The target is an HTH arsR-type domain-containing protein from Archaeoglobus, possibly just one domain of it.

Target sequence: MEQGDETDLTKLEEFLKVVSKSGVNLVIFSLEKRPKKFSQIMEETRLNPGIVDRSLKALIELGLVNKSEGRYELTEKGIKALKVIKDILDIVKQNS

Starting minibinder: NAKEKLKREAKAFLDILKDLKKIAKEVGEEDEEIREFFEDIDEELEEQAEILRRILRGEEVEDPEKFLQGALFAMDGYVKELKKALKKKRKKQ

Structure prediction before any mutation:
């Protein structure tokens, strides 16, 4: 495995570590259809504000979510990430 | 009367919002996490306050029961975060 491949695998591991957290998953899914206010995300996910806030900050740090004028929305990278997560879920559900 | 019930609920909510903002500012002077959190949601809190004021003025607001349910759910969460921060401050002292 080349040195560049190790760096890419580390980035993948960090990404998966963040998005595999159940709170982060719920938050990213809540933003699929439209931008939302913090309270709307709380209501839809049923998560404590601390968890929602930390999840949103992690998603913003990864470039998956953007905050504008009090609303949160998926970036283009975030939309791609959600599609990947959905595909993984489809694979997991196939043997049920 | 549903309209009068909405006005009473909106008045109570505005009073709680005012107190919440005061407490959040005081706690945020010593707790950076709380300060940043309430700064992050400040625009939403101001929007909520304006909707509540419109209800108090007797103005028509779209789906006011849904708005109040969501706002109350969020408020409960914000109060719990402040209570955690105040408990943490007491342990530090």
């Amino acid at each position: 495995m080349e040195q560049g491949d190790e760096t890419d695998l580390t980035k993948l591991e960090e990404f998966l570590k963040v998005v595999s957290k159940s709170g982060v998953n719920l938050v990213i899914f809540s933003l699929e259809k439209r931008p939302k206010k913090f309270s709307q995300i709380m209501e839809e996910t049923r998560l404590n504000p601390g968890i929602v806030d930390r999840s949103l900050k992690a998603l913003i740090e990864l470039g998956l979510v953007n905050k504008s004028e009090g609303r949160y929305e998926l970036t283009e990278k975030g939309i791609k990430a959600l599609k990947v997560i959905k595909d993984i879920l489809d694979i997991v559900k196939q043997n049920s | 009367n549903a309209k009068e019930k909405l006005k009473r609920e909106a008045k109570a909510f505005l009073d709680i919002l005012k107190d919440l903002k005061k407490i959040a500012k005081e706690v945020g002077e010593e707790d950076e996490e709380i300060r940043e959190f309430f700064e992050d949601i400040d625009e939403e809190l101001e929007e909520q306050a304006e909707i509540l004021r419109r209800i108090l003025r007797g103005e028509e607001v779209e789906d006011p029961e849904k708005f109040l349910q969501g706002a109350l759910f969020a408020m409960d969460g914000y109060v719990k975060e402040l209570k955690k921060a105040l408990k943490k401050k007491r342990k530090k002292q």

All structures and binding effects described here came from computation, and none was measured.

## Round 1: E44R + A74E + E81D

E44R + A74E + E81D was inferior to the starting design by the score. The swaps reversed a charge on the binder's second helix, and added one acid and shortened another on its third. Neither design settled into a reliable position on the target, so there were no contacts to explain the difference. The starting design remained the current lead.

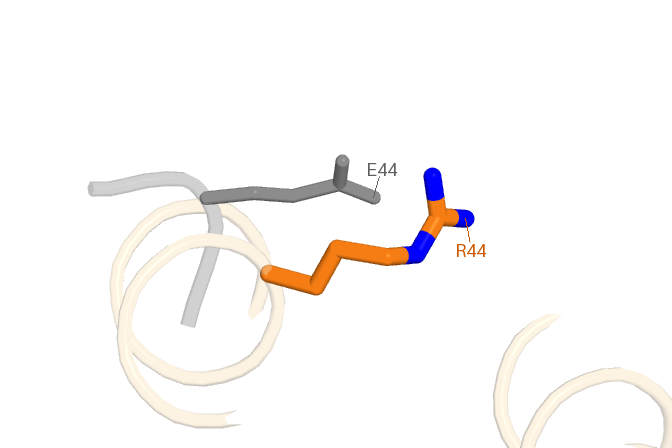
E44R is shown with the old binder laid onto the new pose, the old side chain in gray and the new in orange, with no target residue (blue in these close-ups) near enough to draw. Each close-up shows one of several predicted models, with close polar atoms joined by dashes; some don't hold up in repeat predictions, and the text doesn't count them.

## Round 2: F73Y + E81Y

F73Y + E81Y was predicted to be advantageous and became the current lead. The binder now had a well-defined pose, with both new tyrosines on its third helix facing the target. Y73 rested against the target's M42, E43 and R46, while Y81 lay on the target's P49 and G50. Proline and glycine offer a fairly flat surface that plausibly suits a ring better than a charged glutamate, though the shared gain could not be assigned to either swap.

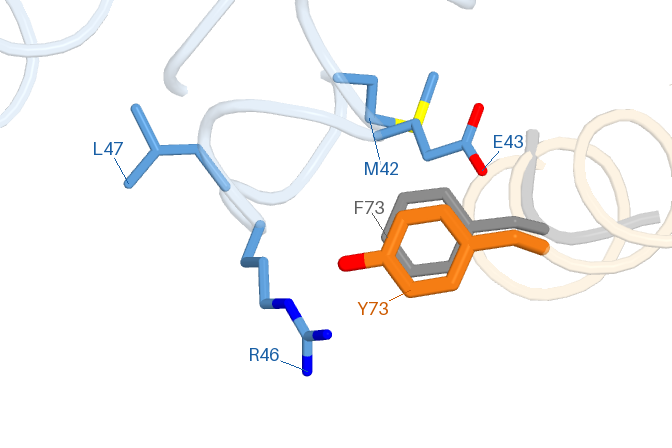
F73Y is shown with target residues M42, E43, R46 and L47.

## Round 3: Q48R

By the score, Q48R was inferior to the current lead, and it was dropped. The binder's Q48, on the second helix, had made no consistent contact with the target, yet with arginine there the pose became uncertain. A longer, positive side chain may have disturbed nearby interactions, but the contacts did not reveal a cause.

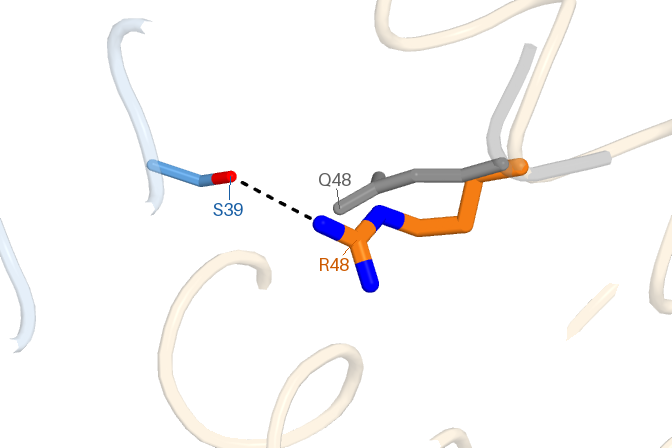
Q48R is shown with target residue S39.

## Round 4: F37M + Y73E + G77S

F37M + Y73E + G77S was predicted to be severely damaging and was discarded. In the current lead, the binder's F37 sat against the target's F38, P49 and D53, its Y73 covered the target's M42, E43 and R46, and its G77 just grazed the target's P49. The variant had no dependable pose. Losing two rings, placing an acid near the target's E43 and enlarging a glycine at the interface could each have contributed.

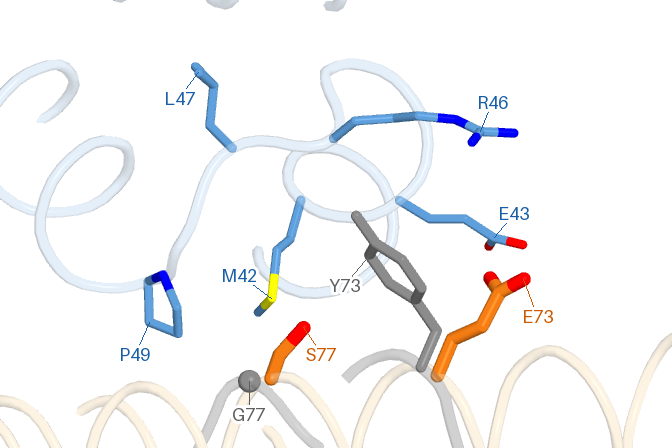
Y73E and G77S are shown with target residues M42, E43, R46, L47 and P49, with the variant laid onto the earlier design's pose.

## Round 5: E36D

E36D was predicted to be tolerated, with essentially no change, so the current lead kept its glutamate. From the binder's second helix, E36 formed a salt bridge with the target's K57. Aspartate, one methylene shorter, only brushed that lysine. The full bridge therefore seemed dispensable, at least while a negative charge stayed nearby.

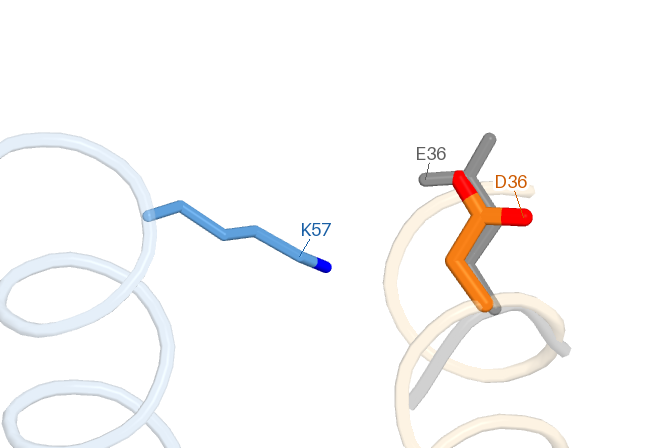
E36D is shown with target residue K57.

## Round 6: L72K

L72K came out superior by the score and was carried forward. Neither leucine nor lysine at this spot on the binder's third helix touched the target consistently, and the one change elsewhere was that the binder's Y78 lost contact with the target's P49. The contacts did not account for the gain. Lysine may simply have suited the binder's own surface better.

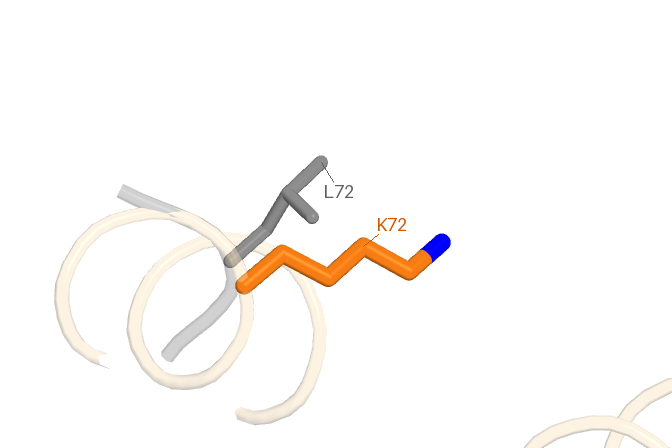
L72K is shown, with no target residue close enough to draw.

## Round 7: E33Q + D40Q + Y78F

E33Q + D40Q + Y78F was far inferior by the score, and none of it was kept. The binder's E33 and D40 had formed salt bridges with the target's R54 and K67, respectively, although both also sat near the like-charged target residue D53. Q33 made no steady contact. Q40 retained a backbone hydrogen bond with the target's K67 and added a hydrogen bond to the target's Y72, but lost the bridge.

On the binder's third helix, F78 kept the tyrosine's packing against the target's F38 and M42 and also reached P49. My reading is that the lost charge pairs outweighed the new contacts and any relief from repulsion, though the missing hydroxyl at 78 could also have mattered.

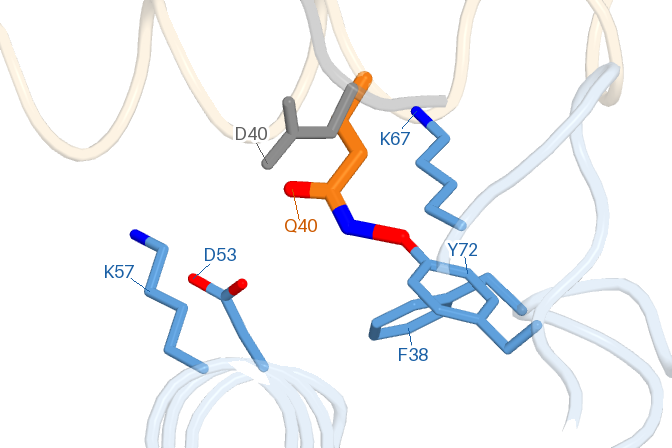
D40Q is shown with target residues F38, D53, K57, K67 and Y72.

## Round 8: E43D

E43D left the score about level, and the current lead stayed as it was. The binder's E43, on the second helix, had leaned against the target's E69, whereas the shorter aspartate had no lasting target contact. A contact between two acids was probably worth little, which would explain why losing it was tolerated.

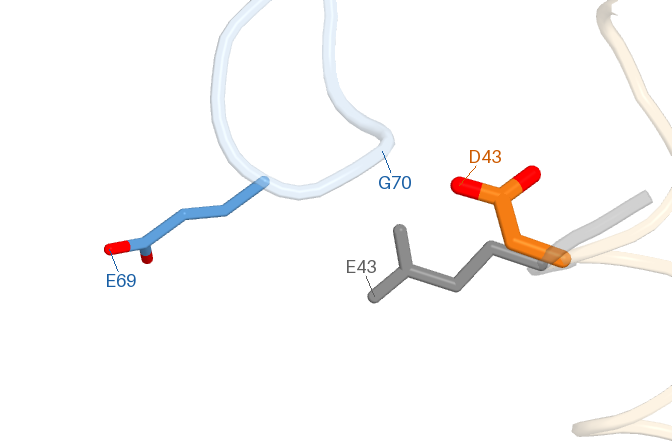
The binder's E43D swap is shown with target residues E69 and G70.

## Round 9: E44A

On its own, E44A was predicted to be highly damaging, and it was rejected. The binder's E44 had packed against the target's K37 and S39 while hydrogen bonding to the backbone of F38 and S39 and to the S39 side chain. With alanine, the binder no longer had a credible pose.

Target residues F38 and S39 lie at the start of a helix, where free backbone NH groups make a good site for a carboxylate. Alanine can neither reach them nor accept hydrogen bonds with its side chain, so the swap probably removed an anchor.

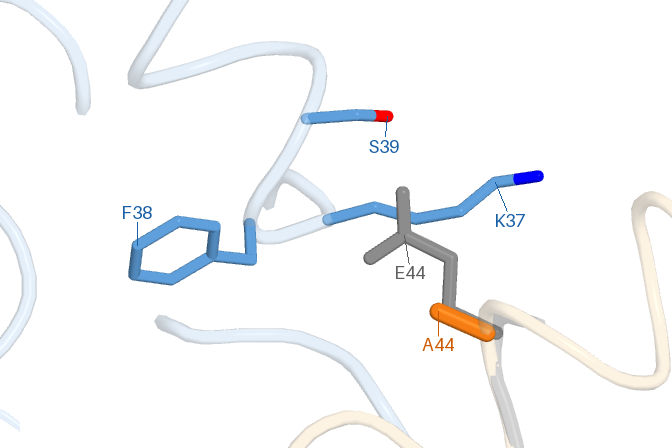
E44A is shown with target residues K37, F38 and S39, with the variant laid onto the earlier design's pose.

## Round 10: E33V + D40A + Y81F

The combination E33V + D40A + Y81F was inferior by the score and was set aside. The binder's V33 made no steady target contact, and A40 kept only the backbone hydrogen bond with the target's K67, so the salt bridges to R54 and K67 were again gone. The binder's F81 lay on the target's P49 and G50 just as tyrosine had. As in round 7, the missing acids were the likelier cause, but neither was tested alone.

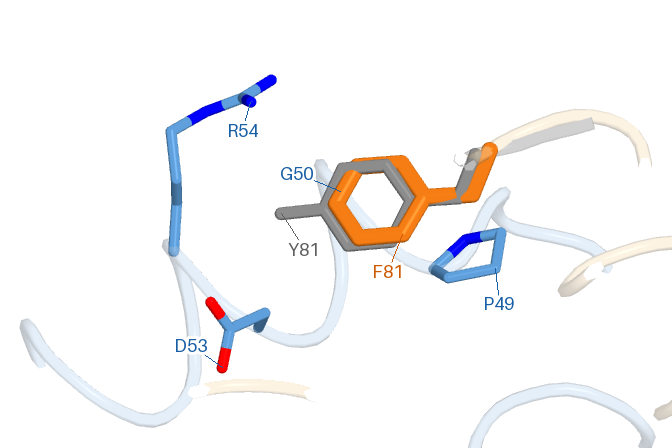
Y81F is shown with target residues P49, G50, D53 and R54.

## Round 11: Y81G

Y81G fell far below the current lead by the score, so the tyrosine stayed. Glycine left nothing to cover the target's P49 and G50, and the binder's E36 also lost its salt bridge to the target's K57. Since weakening that bridge had cost little in round 5, the missing ring was the more likely problem. Glycine's flexibility may also have loosened the binder's third helix.

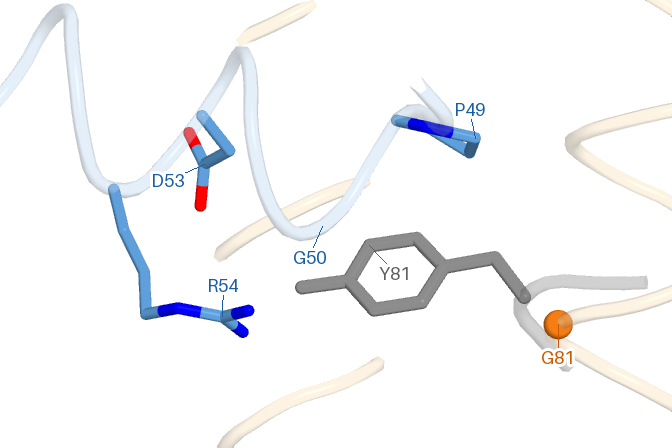
Y81G is shown with target residues P49, G50, D53 and R54.

## Round 12: F37L

Predicted to be advantageous, F37L gave a new current lead. In the preceding lead, the binder's F37 had packed against the target's F38 and D53; leucine kept both and also reached P49. Elsewhere, the binder's D40 gained packing against the target's D53, Y78 regained the target's P49, and Y81 extended to the target's N48. The binder's E33 no longer sat close to the target's D53. A smaller, branched side chain apparently let both helices settle more snugly.

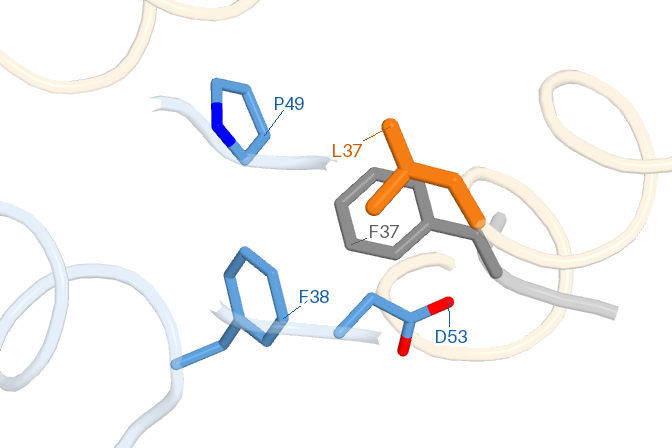
F37L is shown with target residues F38, P49 and D53.

## Round 13: K22R + I23L + K91A

K22R + I23L + K91A was predicted to be tolerated but brought no clear gain, so it was not adopted. Binder positions 22 and 23 were on the first helix and 91 was near the end of the third. None engaged the target before or after, which fit the unchanged result.

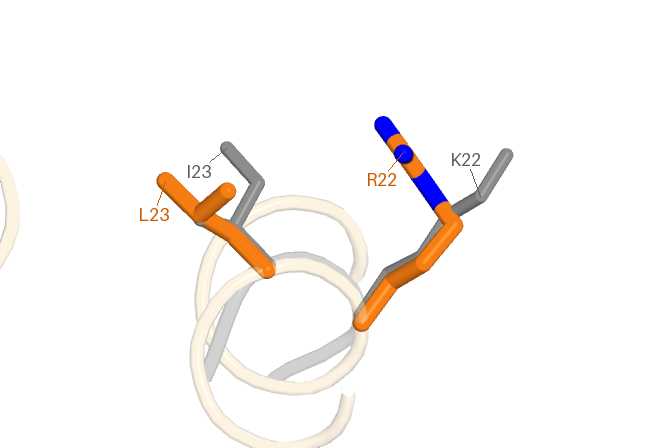
K22R and I23L are shown, with no target residue close enough to draw.

## Round 14: L6Q

The score hardly moved with L6Q, and the current lead retained leucine. The swap put a polar side chain in place of a hydrophobic one on the binder's first helix. Neither made regular contact with the target, so the interface had little apparent reason to respond.

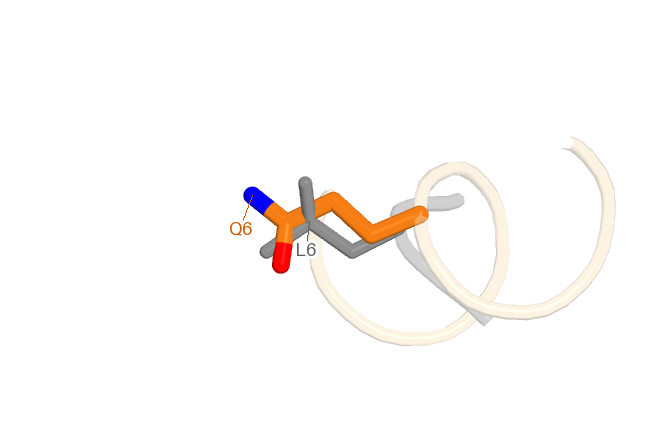
L6Q is shown, with no target residue near enough to draw.

## Round 15: L20V + E43D + K80R

L20V + E43D + K80R was superior by the score, and all three swaps entered the current lead. The binder's E43 had only skimmed the target's E69 and G70, but D43 formed a salt bridge with the target's K67. Binder positions 20 and 80, on the first and third helices, had no steady target contact in either design.

The new bridge was the most visible explanation. However, E43D alone had made no such bridge and no difference in round 8, before F37L. Any benefit may have depended on that shifted interface or on the two accompanying swaps.

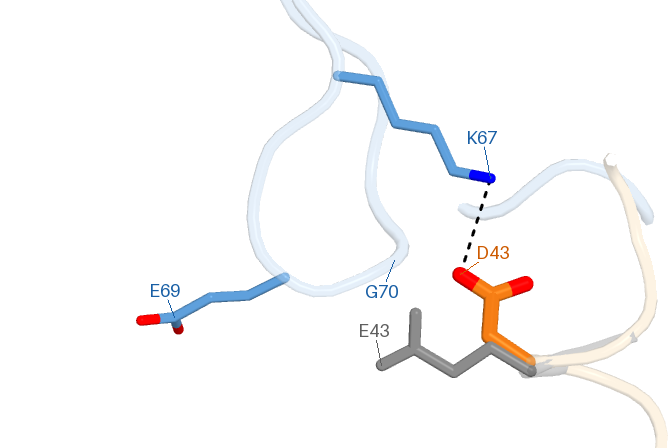
The binder's E43D swap is shown with target residues K67, E69 and G70.

## Round 16: N1S

N1S was predicted to be neutral and was not carried forward. It exchanged one small polar residue for another at the binder's N-terminus, outside the helices, where neither had a persistent contact with the target.

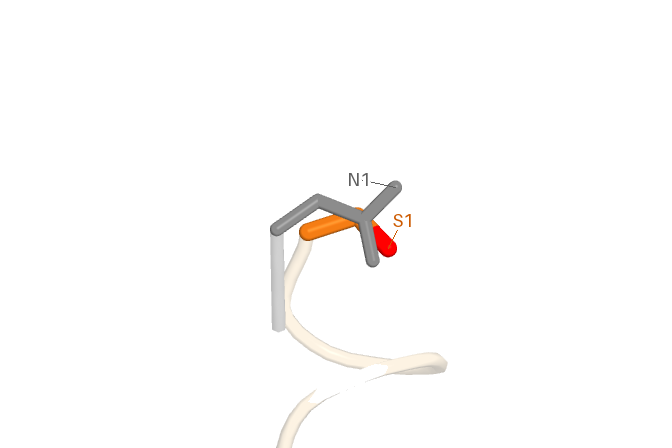
N1S is shown, with no target residue close enough to draw.

## Round 17: D40E + E44Q + K84L

D40E + E44Q + K84L was predicted to be very damaging, leaving the current lead in place. The binder's D40 had been wedged against the target's D53, with a salt bridge now to K57 and a backbone hydrogen bond with K67. The binder's E44 still held the target's F38 and S39, while its K84 had no steady contact.

After the swaps, the pose could not be placed with confidence. Glutamine lacks the charge that likely suited the start of the target helix, and a longer acid at 40 may have fit poorly beside the target's D53. Either would be plausible, and K84L could not be excluded.

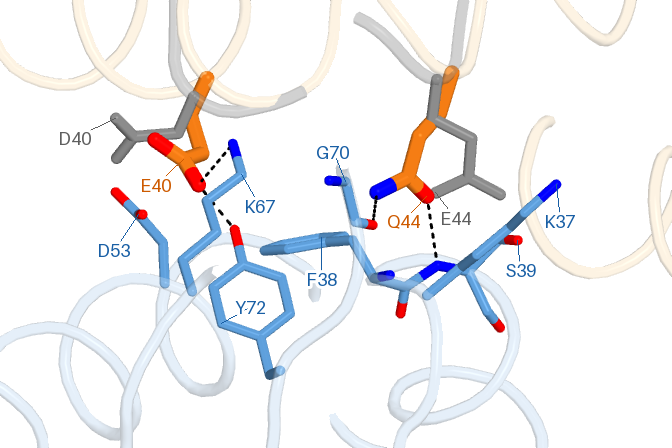
E44Q and D40E are shown with target residues K37, F38, S39, D53, K67, G70 and Y72.

## Round 18: Y73K

Y73K was predicted to be tolerated, finishing about even with the current lead, which kept its tyrosine. The binder's Y73 had packed against the target's M42 and E43. Lysine traded that packing for a salt bridge to the target's E43, and the binder's A74 lost contact with the target's S39. The charge pair seemed to make up for the lost packing, so a ring was not essential here.

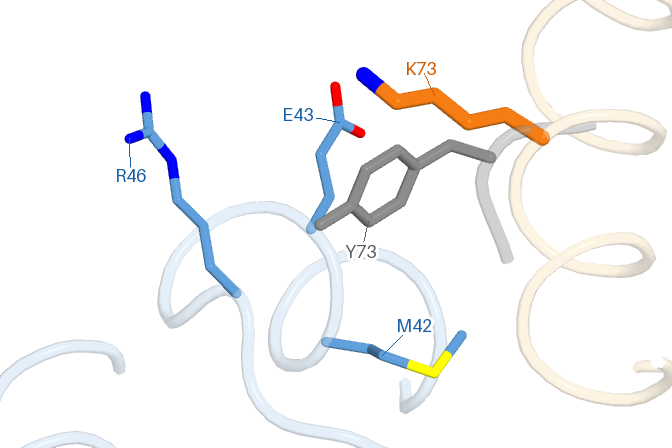
Y73K is shown with target residues M42, E43 and R46.

## What the predictions favor

The best design overall came from round 15 and carried L20V + F37L + E43D + L72K + F73Y + K80R + E81Y. It was far superior to the start by the score and had a confidently modelled interface.

Final sequence: NAKEKLKREAKAFLDILKDVKKIAKEVGEEDEEIRELFEDIDDELEEQAEILRRILRGEEVEDPEKFLQGAKYAMDGYVRYLKKALKKKRKKQ

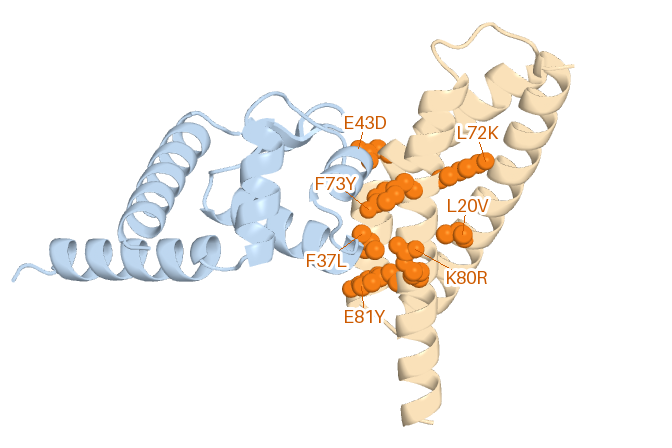
The whole final complex is shown with the target in pale blue, the binder in pale orange and the side chains that differ from the start as orange spheres.

The predictions favor a binder that presents acids along its second helix. The best-supported is E44, hydrogen bonded to the target's F38 and S39. Around it, the binder's E33 pairs with the target's R54, E36 and D40 with K57, D43 with K67, and E47 with K37. These are not equally established: position 36 tolerated aspartate, 33 and 40 were changed only in combinations, and 47 was never varied.

They also favor hydrophobic cover for the target's F38, M42, P49 and G50. The binder's L37, I41 and Y78 surround the target's F38, with leucine preferred over phenylalanine at 37. Binder position 81 appears to want a ring over the target's P49 and G50, and in the final model its tyrosine also hydrogen bonds to the target's R54. Binder position 73, facing the target's M42 and E43, accepts tyrosine or lysine. Lysine is preferred over leucine at binder position 72, for reasons the contacts do not show.

The changes to avoid in the binder are removing the carboxylate at 44, stripping the side chain from 81, putting arginine at 48 and, on less direct evidence, neutralizing 33 and 40 together or placing an acid at 73.